The target was the Pseudomonas protease inhibitor Inh: MKKIIAALALSSTAAMAAPAPDVITRNLQAWAPLEVTLTNGTLQIITDENRVTDQIYQAVLGTGVCGSLWMNKGSWSGVKEVKVLNRHGRQGYVFEGGEADCVELGQLKGDASSAFILERTRWN

The starting design was a 77-residue minibinder: YFDYRNFENAYRFFAFFYDQGLRFVPGDRKVHRALVRIVALFRRLFEGEDREEVRRELEAAFLELIRLFREALRRRR

Modelled complex:
């Protein structure tokens, strides 16, 4: 009779990935990502690309992720880095920055914006 | 999907997109046409046609622009 429920255990542990902020996920829908998750400050985007080129990476980061913040200031926080990965979750690029870096990026144009992104980029 | 409560912020988002399009896919006619359509829609909103219909058209135009941009970027690899 008693369900021993470890009903307390039914609460997901804090170790599970949190849902990404709604505004980011909705803004990314046009990029058709396979997954978008936020775990311990890492926003991970699994694209439907066999290989993520630097141009796809910059476009997804700028217009997809940072654009959601530019259009609605204060709409998200808690992102320390952004991973833009291929369909297998292995190949791609990591932007080592979050909301404050997105704010700065939105003030840059042309080659300066690309330089800002790539200076803060590592390979996955 | 976009919140256009501040035209200046929406315009800055578009300007970033325009800059990337010119640099990353300079010869793509579909992307160019989509960018031009968005400029026209921003002008209508700025000139006092801030109506729900124009806002919906702008949202649709941005979604289409993103789709075209993604397709163009995939072809350049």
């Amino acid at each position: 009779m008693k369900k021993i429920i470890a009903a307390l255990a039914l609460s997901s542990t804090a170790a599970m990935a949190a849902p990404a902020p709604d505004v980011i996920t909705r803004n990314l829908q046009a990029w058709a990502p396979l997954e978008v998750t936020l775990t311990n400050g890492t926003l991970q985007i699994i694209t439907d690309e066999n290989r993520v080129t630097d141009q796809i990476y910059q476009a997804v980061l700028g217009t997809g992720v940072c654009g959601s913040l530019w259009m609605n200031k204060g709409s998200w926080s808690g992102v320390k880095e952004v991973k833009v990965l291929n369909r297998h979750g292995r190949q791609g690029y990591v932007f080592e920055g979050g909301e404050a870096d997105c704010v700065e990026l939105g003030q840059l144009k042309g080659d300066a914006s690309s330089a800002f992104i790539l200076e803060r980029t590592r390979w996955n | 999907y976009f919140d256009y409560r501040n035209f200046e912020n929406a315009y800055r988002f578009f300007a970033f997109f325009y800059d990337q399009g010119l640099r990353f896919v300079p010869g793509d006619r579909k992307v160019h046409r989509a960018l031009v359509r968005i400029v026209a829609l921003f002008r209508r909103l700025f000139e006092g046609e801030d109506r729900e219909e124009v806002r919906r058209e702008l949202e649709a135009a941005f979604l289409e622009l993103i789709r075209l941009f993604r397709e163009a970027l995939r072809r350049r690899r």

The site was largely helical. Binder helix 1 laid F13, F16 and F17 across a surface formed by target G62, T63, G67, W70, M71 and L105, while its D19, Q20, R23 and F24 reached the region around target Q58 and G110. Binder helix 3 covered target A30, W31, I56 and A59, with salt bridges to target E49. However plausible they seem, all the structures and binding effects described here were computed, not measured.

Round 1 tried R77A, and predicted binding went up. R77, at the binder's C-terminus, had rested against target T53, which alanine hardly reached. Elsewhere, binder Y1 gained packing and a backbone hydrogen bond with target N27. The long, flexible arginine was apparently dispensable, although the local contacts did not explain the gain. R77A was carried forward into the baseline, the best design so far.

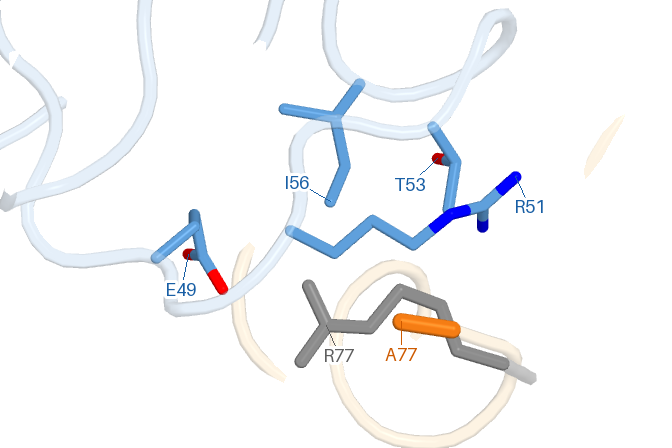
R77A is shown near target T53 and I56, with the old side chain in gray, the new one in orange and target residues in blue. The close-ups each come from a single predicted structure, whose polar contacts are dashed; the text counts only contacts that most of the models share.

In round 2, the F24K substitution badly hurt predicted binding. F24, on binder helix 1, had lain against target Q55 and Q58, and the lysine variant could not be placed reliably on the target. Glutamines are polar, but their methylenes and flat amides can pack against a ring, so a flexible, charged chain was probably a poor replacement. The baseline kept F24.

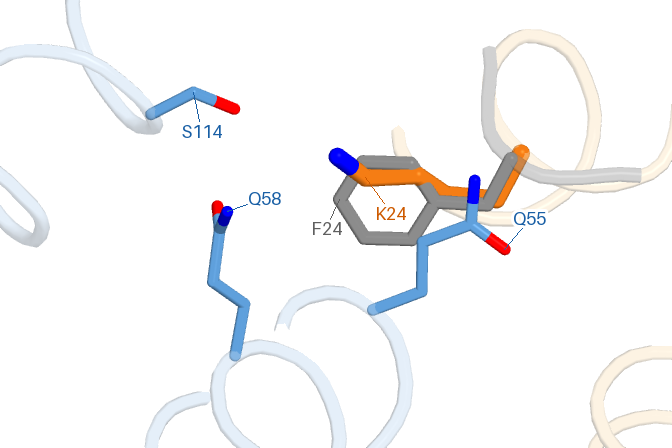
F24K is shown with target Q55, Q58 and S114.

Round 3 produced the F16I variant, which was modelled to bind worse than the baseline. From binder helix 1, phenylalanine had spanned target G62, W70 and L105, whereas isoleucine reached only W70. Binder Y1 also lost its hold on target N27. A glycine leaves a hollow on a helix surface, and the shorter, branched side chain seemed unable to fill this one. F16 stayed.

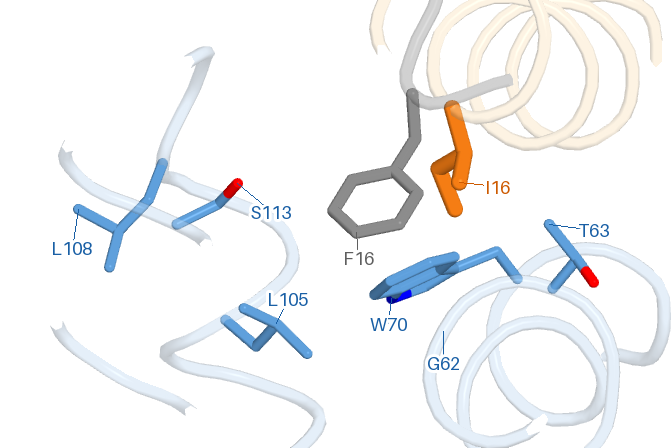
F16I is shown among target G62, W70 and L105.

Applied to the baseline in round 4, R23H+F69W+R70H strongly disfavored computed binding. On binder helix 1, R23 had hydrogen-bonded to target G110, S113 and S114. On helix 3, F69 had packed against target W31 and A59, while R70 had lain along W31 and bonded to its backbone. The variant gave no dependable complex and was dropped. Histidine's short reach or tryptophan's bulk could have been responsible, but the round did not separate them.

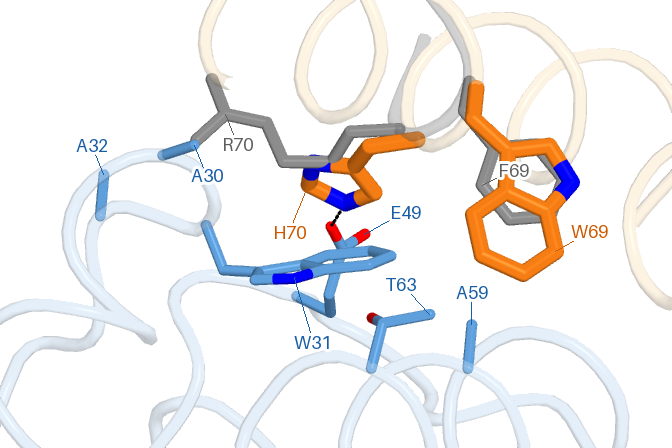
The F69W and R70H substitutions are shown with target A30, W31, E49 and A59.

For the L73K variant of round 5, binding was expected to be much weaker than the baseline's. L73, on binder helix 3, had nestled against target W31 and I56, and with lysine the binding arrangement became uncertain. A likely reason was the cost of drawing a charged group out of water to sit beside nonpolar side chains. Leucine was retained.

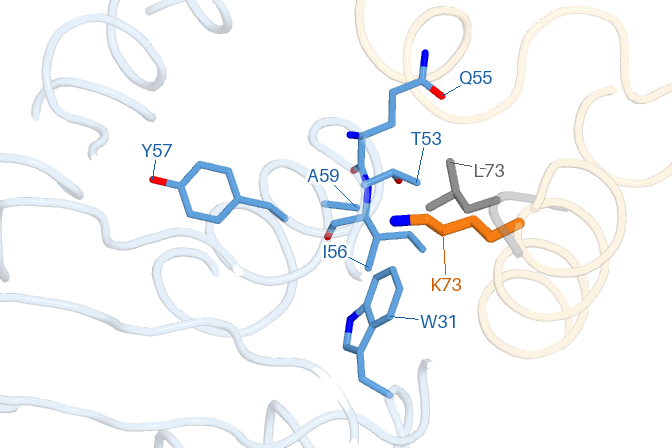
L73K is shown near target W31 and I56, with the variant superimposed on the earlier design's pose.

Round 6 tried F13Y, and predicted binding rose. Tyrosine preserved this helix 1 position's packing against target T63, G67 and M71 and added target W70, although binder Y1 lost its contact with target R26 and its hydrogen bond to target N27. The new hydroxyl showed no hydrogen bond to the target, so the benefit may have come from a better-seated ring. F13Y joined R77A in the baseline.

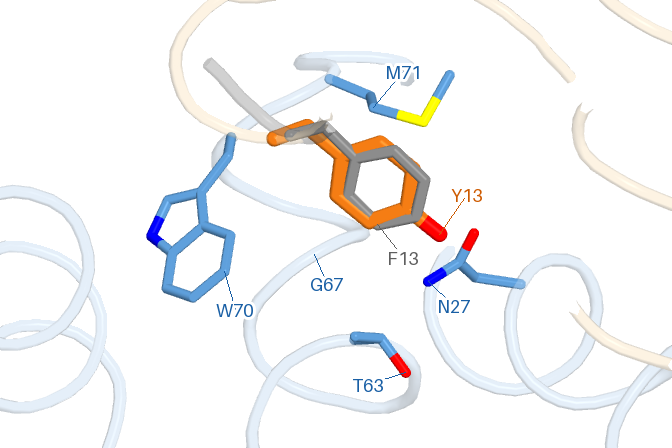
F13Y is shown with target T63, G67, W70 and M71.

In round 7, the F2Q substitution was roughly neutral for modelled binding. F2, in the binder's N-terminal loop, had leaned on target M71, while glutamine found no lasting partner. That contact evidently added little, perhaps because binder Y13 also covered the methionine. The substitution was not adopted.

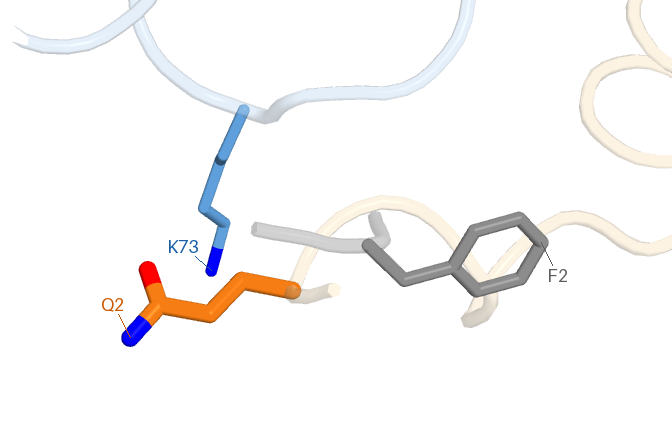
F2Q is shown near target K73, with the old binder superimposed on the new pose.

Round 8 gave the Q20F variant, predicted to bind the target far worse. Q20, on binder helix 1, had hydrogen-bonded to the backbone of target Q58. Phenylalanine instead packed against target Q58 and A59, and the binder shifted. Binder F62 met target M71, but binder F16, R23 and F69 lost their links to target L105, S113 and A59, respectively. The added nonpolar surface apparently could not repay the lost bond and the disturbed neighbors, and Q20 remained.

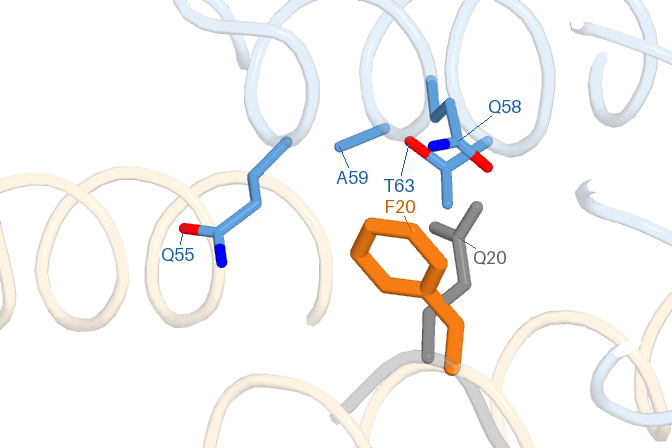
Q20F is shown with target Q55, Q58, A59 and T63.

Made on the baseline in round 9, R23S sharply disfavored predicted binding. The helix 1 arginine had packed against target G110 and hydrogen-bonded to its backbone, as well as to target S113 and S114. Serine made no persistent contact. Polarity alone seemed insufficient: arginine has both the length to cross the gap and a broad tip that can donate to several acceptors. R23 was kept.

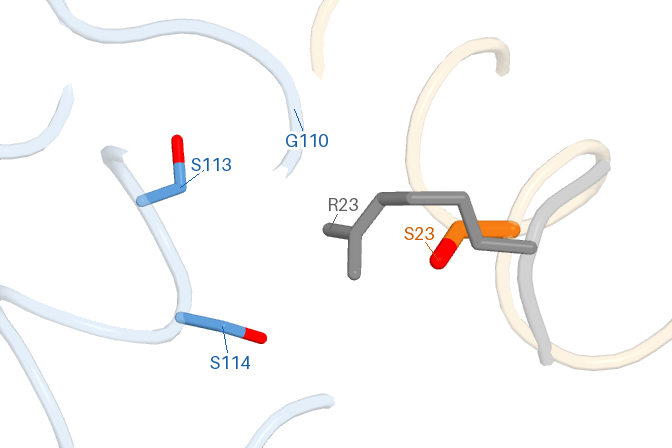
R23S is shown opposite target G110, S113 and S114.

For round 10's D3P+R12H+F17I variant, binding was expected to be stronger than the baseline's. In the binder's N-terminal loop, D3 had only grazed target M71, N72 and K73, whereas proline settled against M71. On helix 1, R12 had rested on target G106, and histidine hydrogen-bonded to that residue's backbone while packing against target W70. Binder I17 met target T63 as phenylalanine had, and binder L73 gained contact with target Q55.

Proline may have steadied the loop, and histidine may have suited a spot offering both an aromatic neighbor and a backbone partner. No single substitution could be credited, and all three entered the baseline together.

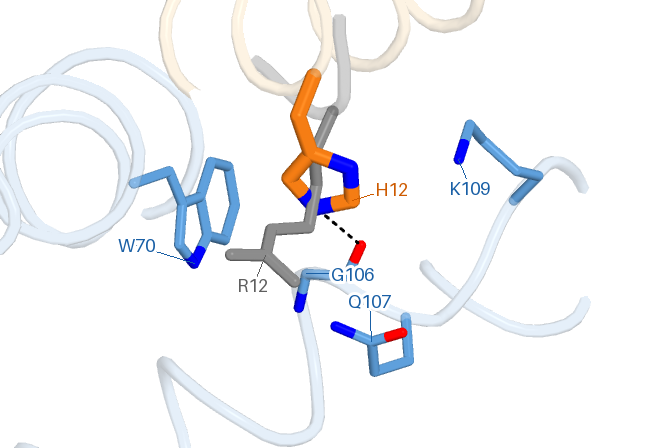
The R12H substitution is shown with target W70, G106, Q107 and K109.

Round 11 tried F24H, and predicted binding fell steeply. Binder F24 had still been lying against target Q55 and Q58, and the histidine variant had no trustworthy placement. Read alongside F24K, this suggested that the position needed a nonpolar face, which a smaller, polar ring could not supply. The baseline was unchanged.

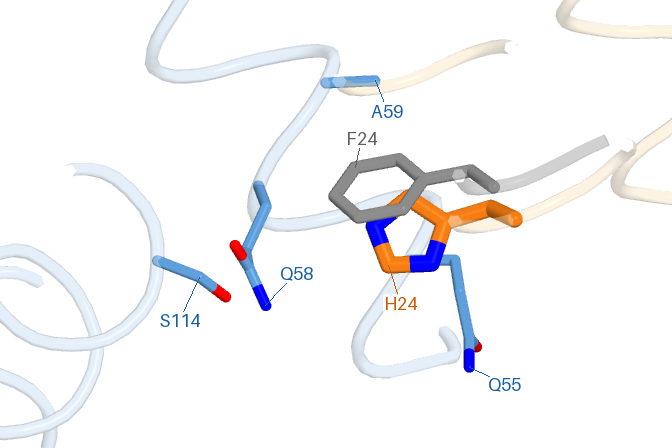
F24H is shown with target Q55, Q58, A59 and S114.

In round 12, the F16Y+F24H+R51P combination severely hurt computed binding. Binder F16 had been tucked among target G62, W70, L105 and S113, and binder F24 against target Q55 and Q58, while R51, in a binder loop, had no stable target contact. The new complex was too uncertain to interpret and was discarded. Because F24H alone had caused a large predicted loss, the result said little about the other two substitutions.

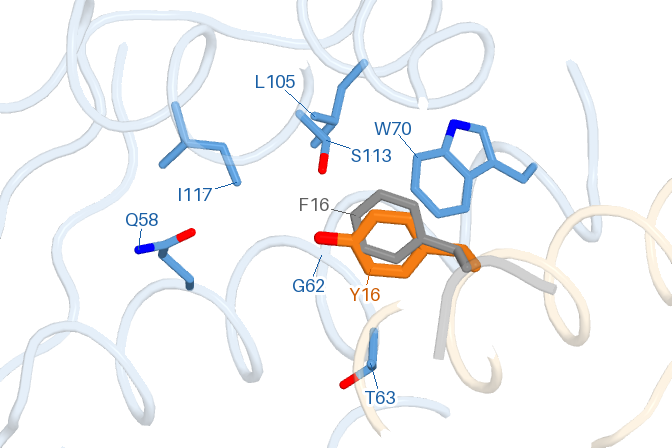
The F16Y substitution is shown among target G62, W70, L105 and S113.

Round 13 repeated Q20F on the newer baseline, and the variant was again modelled to bind far worse. The ring packed against target Q55, Q58 and A59 at the cost of the bond to the Q58 backbone. Binder H12, Y13 and F16 gained contacts, but binder R23 lost its packing against target G110 and its bond to target S113, and binder F24 parted from target Q58. In both backgrounds, then, the bulky ring appeared to unsettle the nearby polar network. Glutamine stayed.

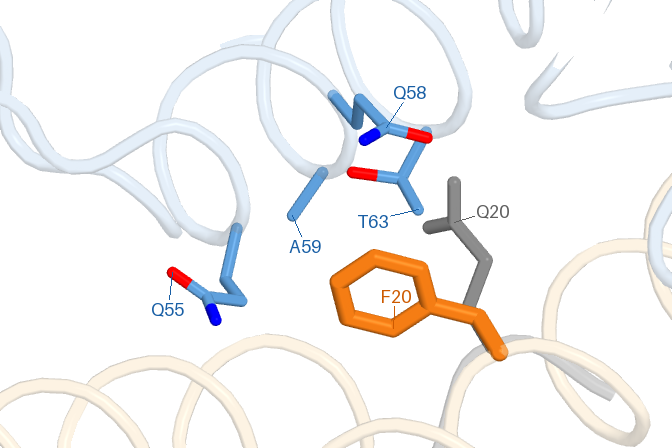
Q20F is shown beside target Q55, Q58 and A59.

Applied to the baseline in round 14, Y13W+D19E+R70L heavily disfavored modelled binding. On binder helix 1, W13 kept tyrosine's packing and hydrogen-bonded to the backbone of target T63. It also reached target W70, which Y13 no longer contacted in this baseline. Binder E19 preserved aspartate's bond to the backbone of target G110. On helix 3, L70 packed against target W31 and I56 but lacked arginine's backbone bond, by then made to target A30. Binder R23 also lost its bond to target S113.

The missing hydrogen bonds may have outweighed the gains, though no one substitution could be blamed. None was kept.

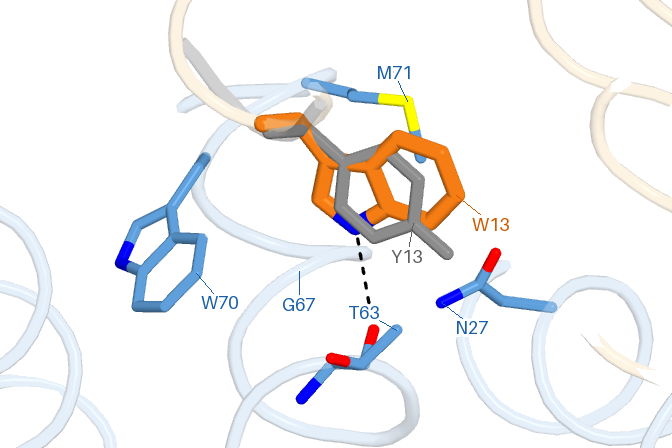
The Y13W substitution is shown with target T63, G67, W70 and M71.

For the P3M variant of round 15, binding was expected to be on par with the baseline's. Methionine lay against target M71 just as proline had. This binder loop position seemed content with either nonpolar side chain, which argued against a special need for proline's rigidity. P3 remained.

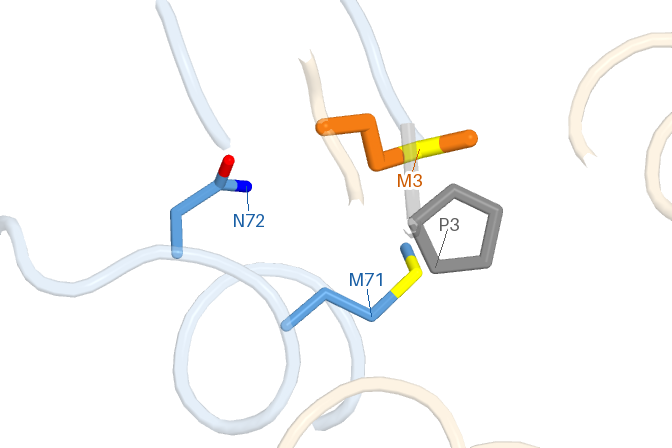
P3M is shown next to target M71 and N72.

Round 16 tried L63H, and predicted binding stayed about level. On binder helix 3, leucine had only brushed target A30. Histidine packed against it, and binder H12 added packing with target G106. A small contact at the rim of the site probably buried too little surface to matter, and the baseline kept L63.

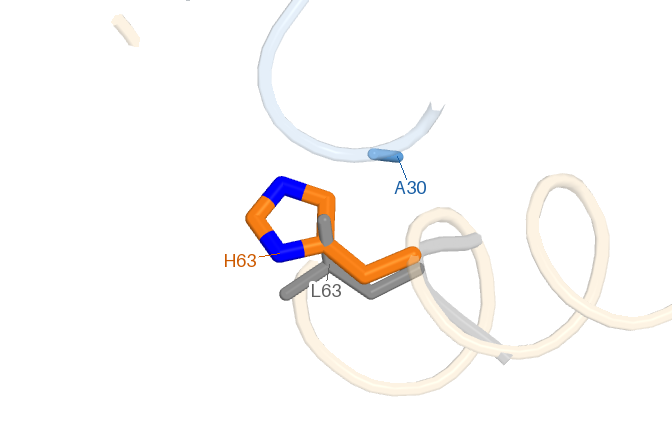
L63H is shown beside target A30.

In round 17, the E59Y substitution was essentially neutral for computed binding. Neither side chain at this helix 3 position held a contact with the target, although binder Y4 picked up target M71. The position was presumably too far from the surface for an aromatic ring to help. E59 was retained.

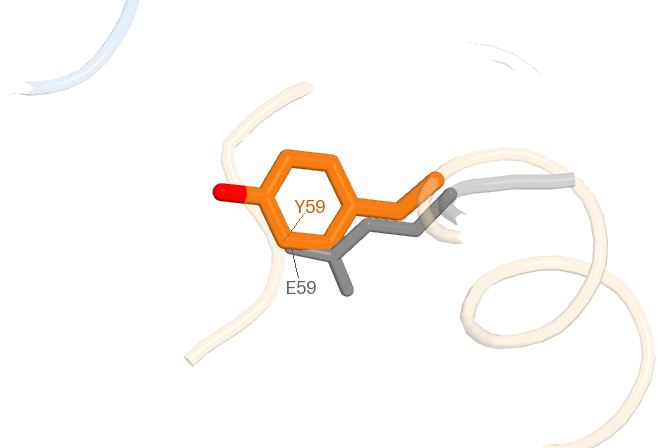
E59Y is shown with no target residue close enough to be drawn.

Round 18 made the R70G variant, which was predicted to bind much worse. Binder R70 had lain along target W31 and hydrogen-bonded to the backbone of target A30, while glycine scarcely reached W31. Its helix 3 neighbors F69 and L73 lost contact with target W31 and Q55, respectively, though binder N9 gained a bond to the backbone of target W70. Glycine may have loosened the helix as well as removing the side chain. The leucine variant of round 14 had lacked the same A30 bond, consistent with a role for arginine's polar tip. R70 stayed.

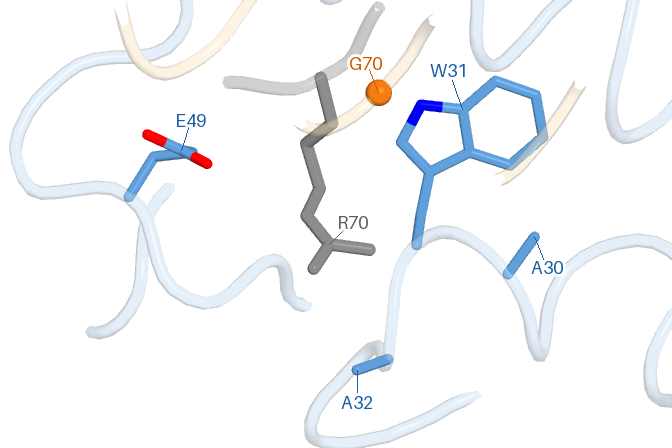
R70G is shown with target A30, W31, A32 and E49.

The best design overall was the baseline set in round 10, carrying D3P+R12H+F13Y+F17I+R77A. It was predicted to bind far better than the starting design, and its interface was modelled with confidence.

Its sequence was: YFPYRNFENAYHYFAFIYDQGLRFVPGDRKVHRALVRIVALFRRLFEGEDREEVRRELEAAFLELIRLFREALRRRA

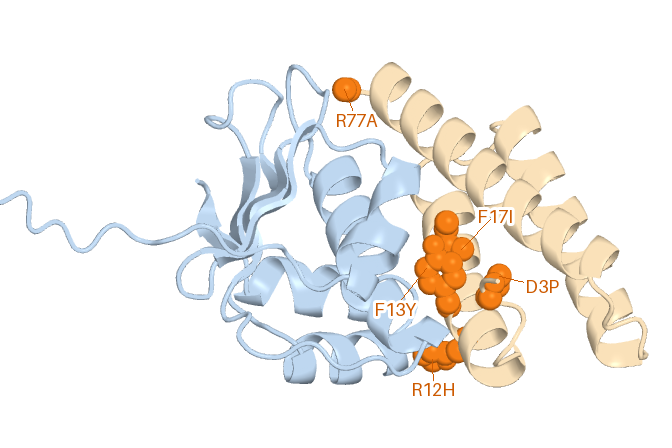
The whole final complex is shown with the target in pale blue, the binder in pale orange and the side chains that differ from the start as orange spheres.

Taken together, the predictions favored aromatic packing and well-placed hydrogen bonds along binder helix 1. That meant tyrosine at 13 over target T63, G67 and M71, phenylalanine at 16 among target G62, W70 and L105, and phenylalanine at 24 against target Q55 and Q58. Glutamine at 20 served the target Q58 backbone, and arginine at 23 reached target G110, S113 and S114. Binder P3, H12 and I17 were favored as a set. On helix 3, the preferred design surrounded target W31 with nonpolar I66, F69 and L73 and with R70, which both packed and hydrogen-bonded. Alanine was preferred to arginine at binder position 77, while positions 2, 3, 59 and 63 tolerated the single substitutions tried.

The predictions argued against a shorter, branched side chain at binder position 16, a bulky ring at 20, a short residue at 23, polar or charged residues at 24, glycine at 70 and a positive charge at 73.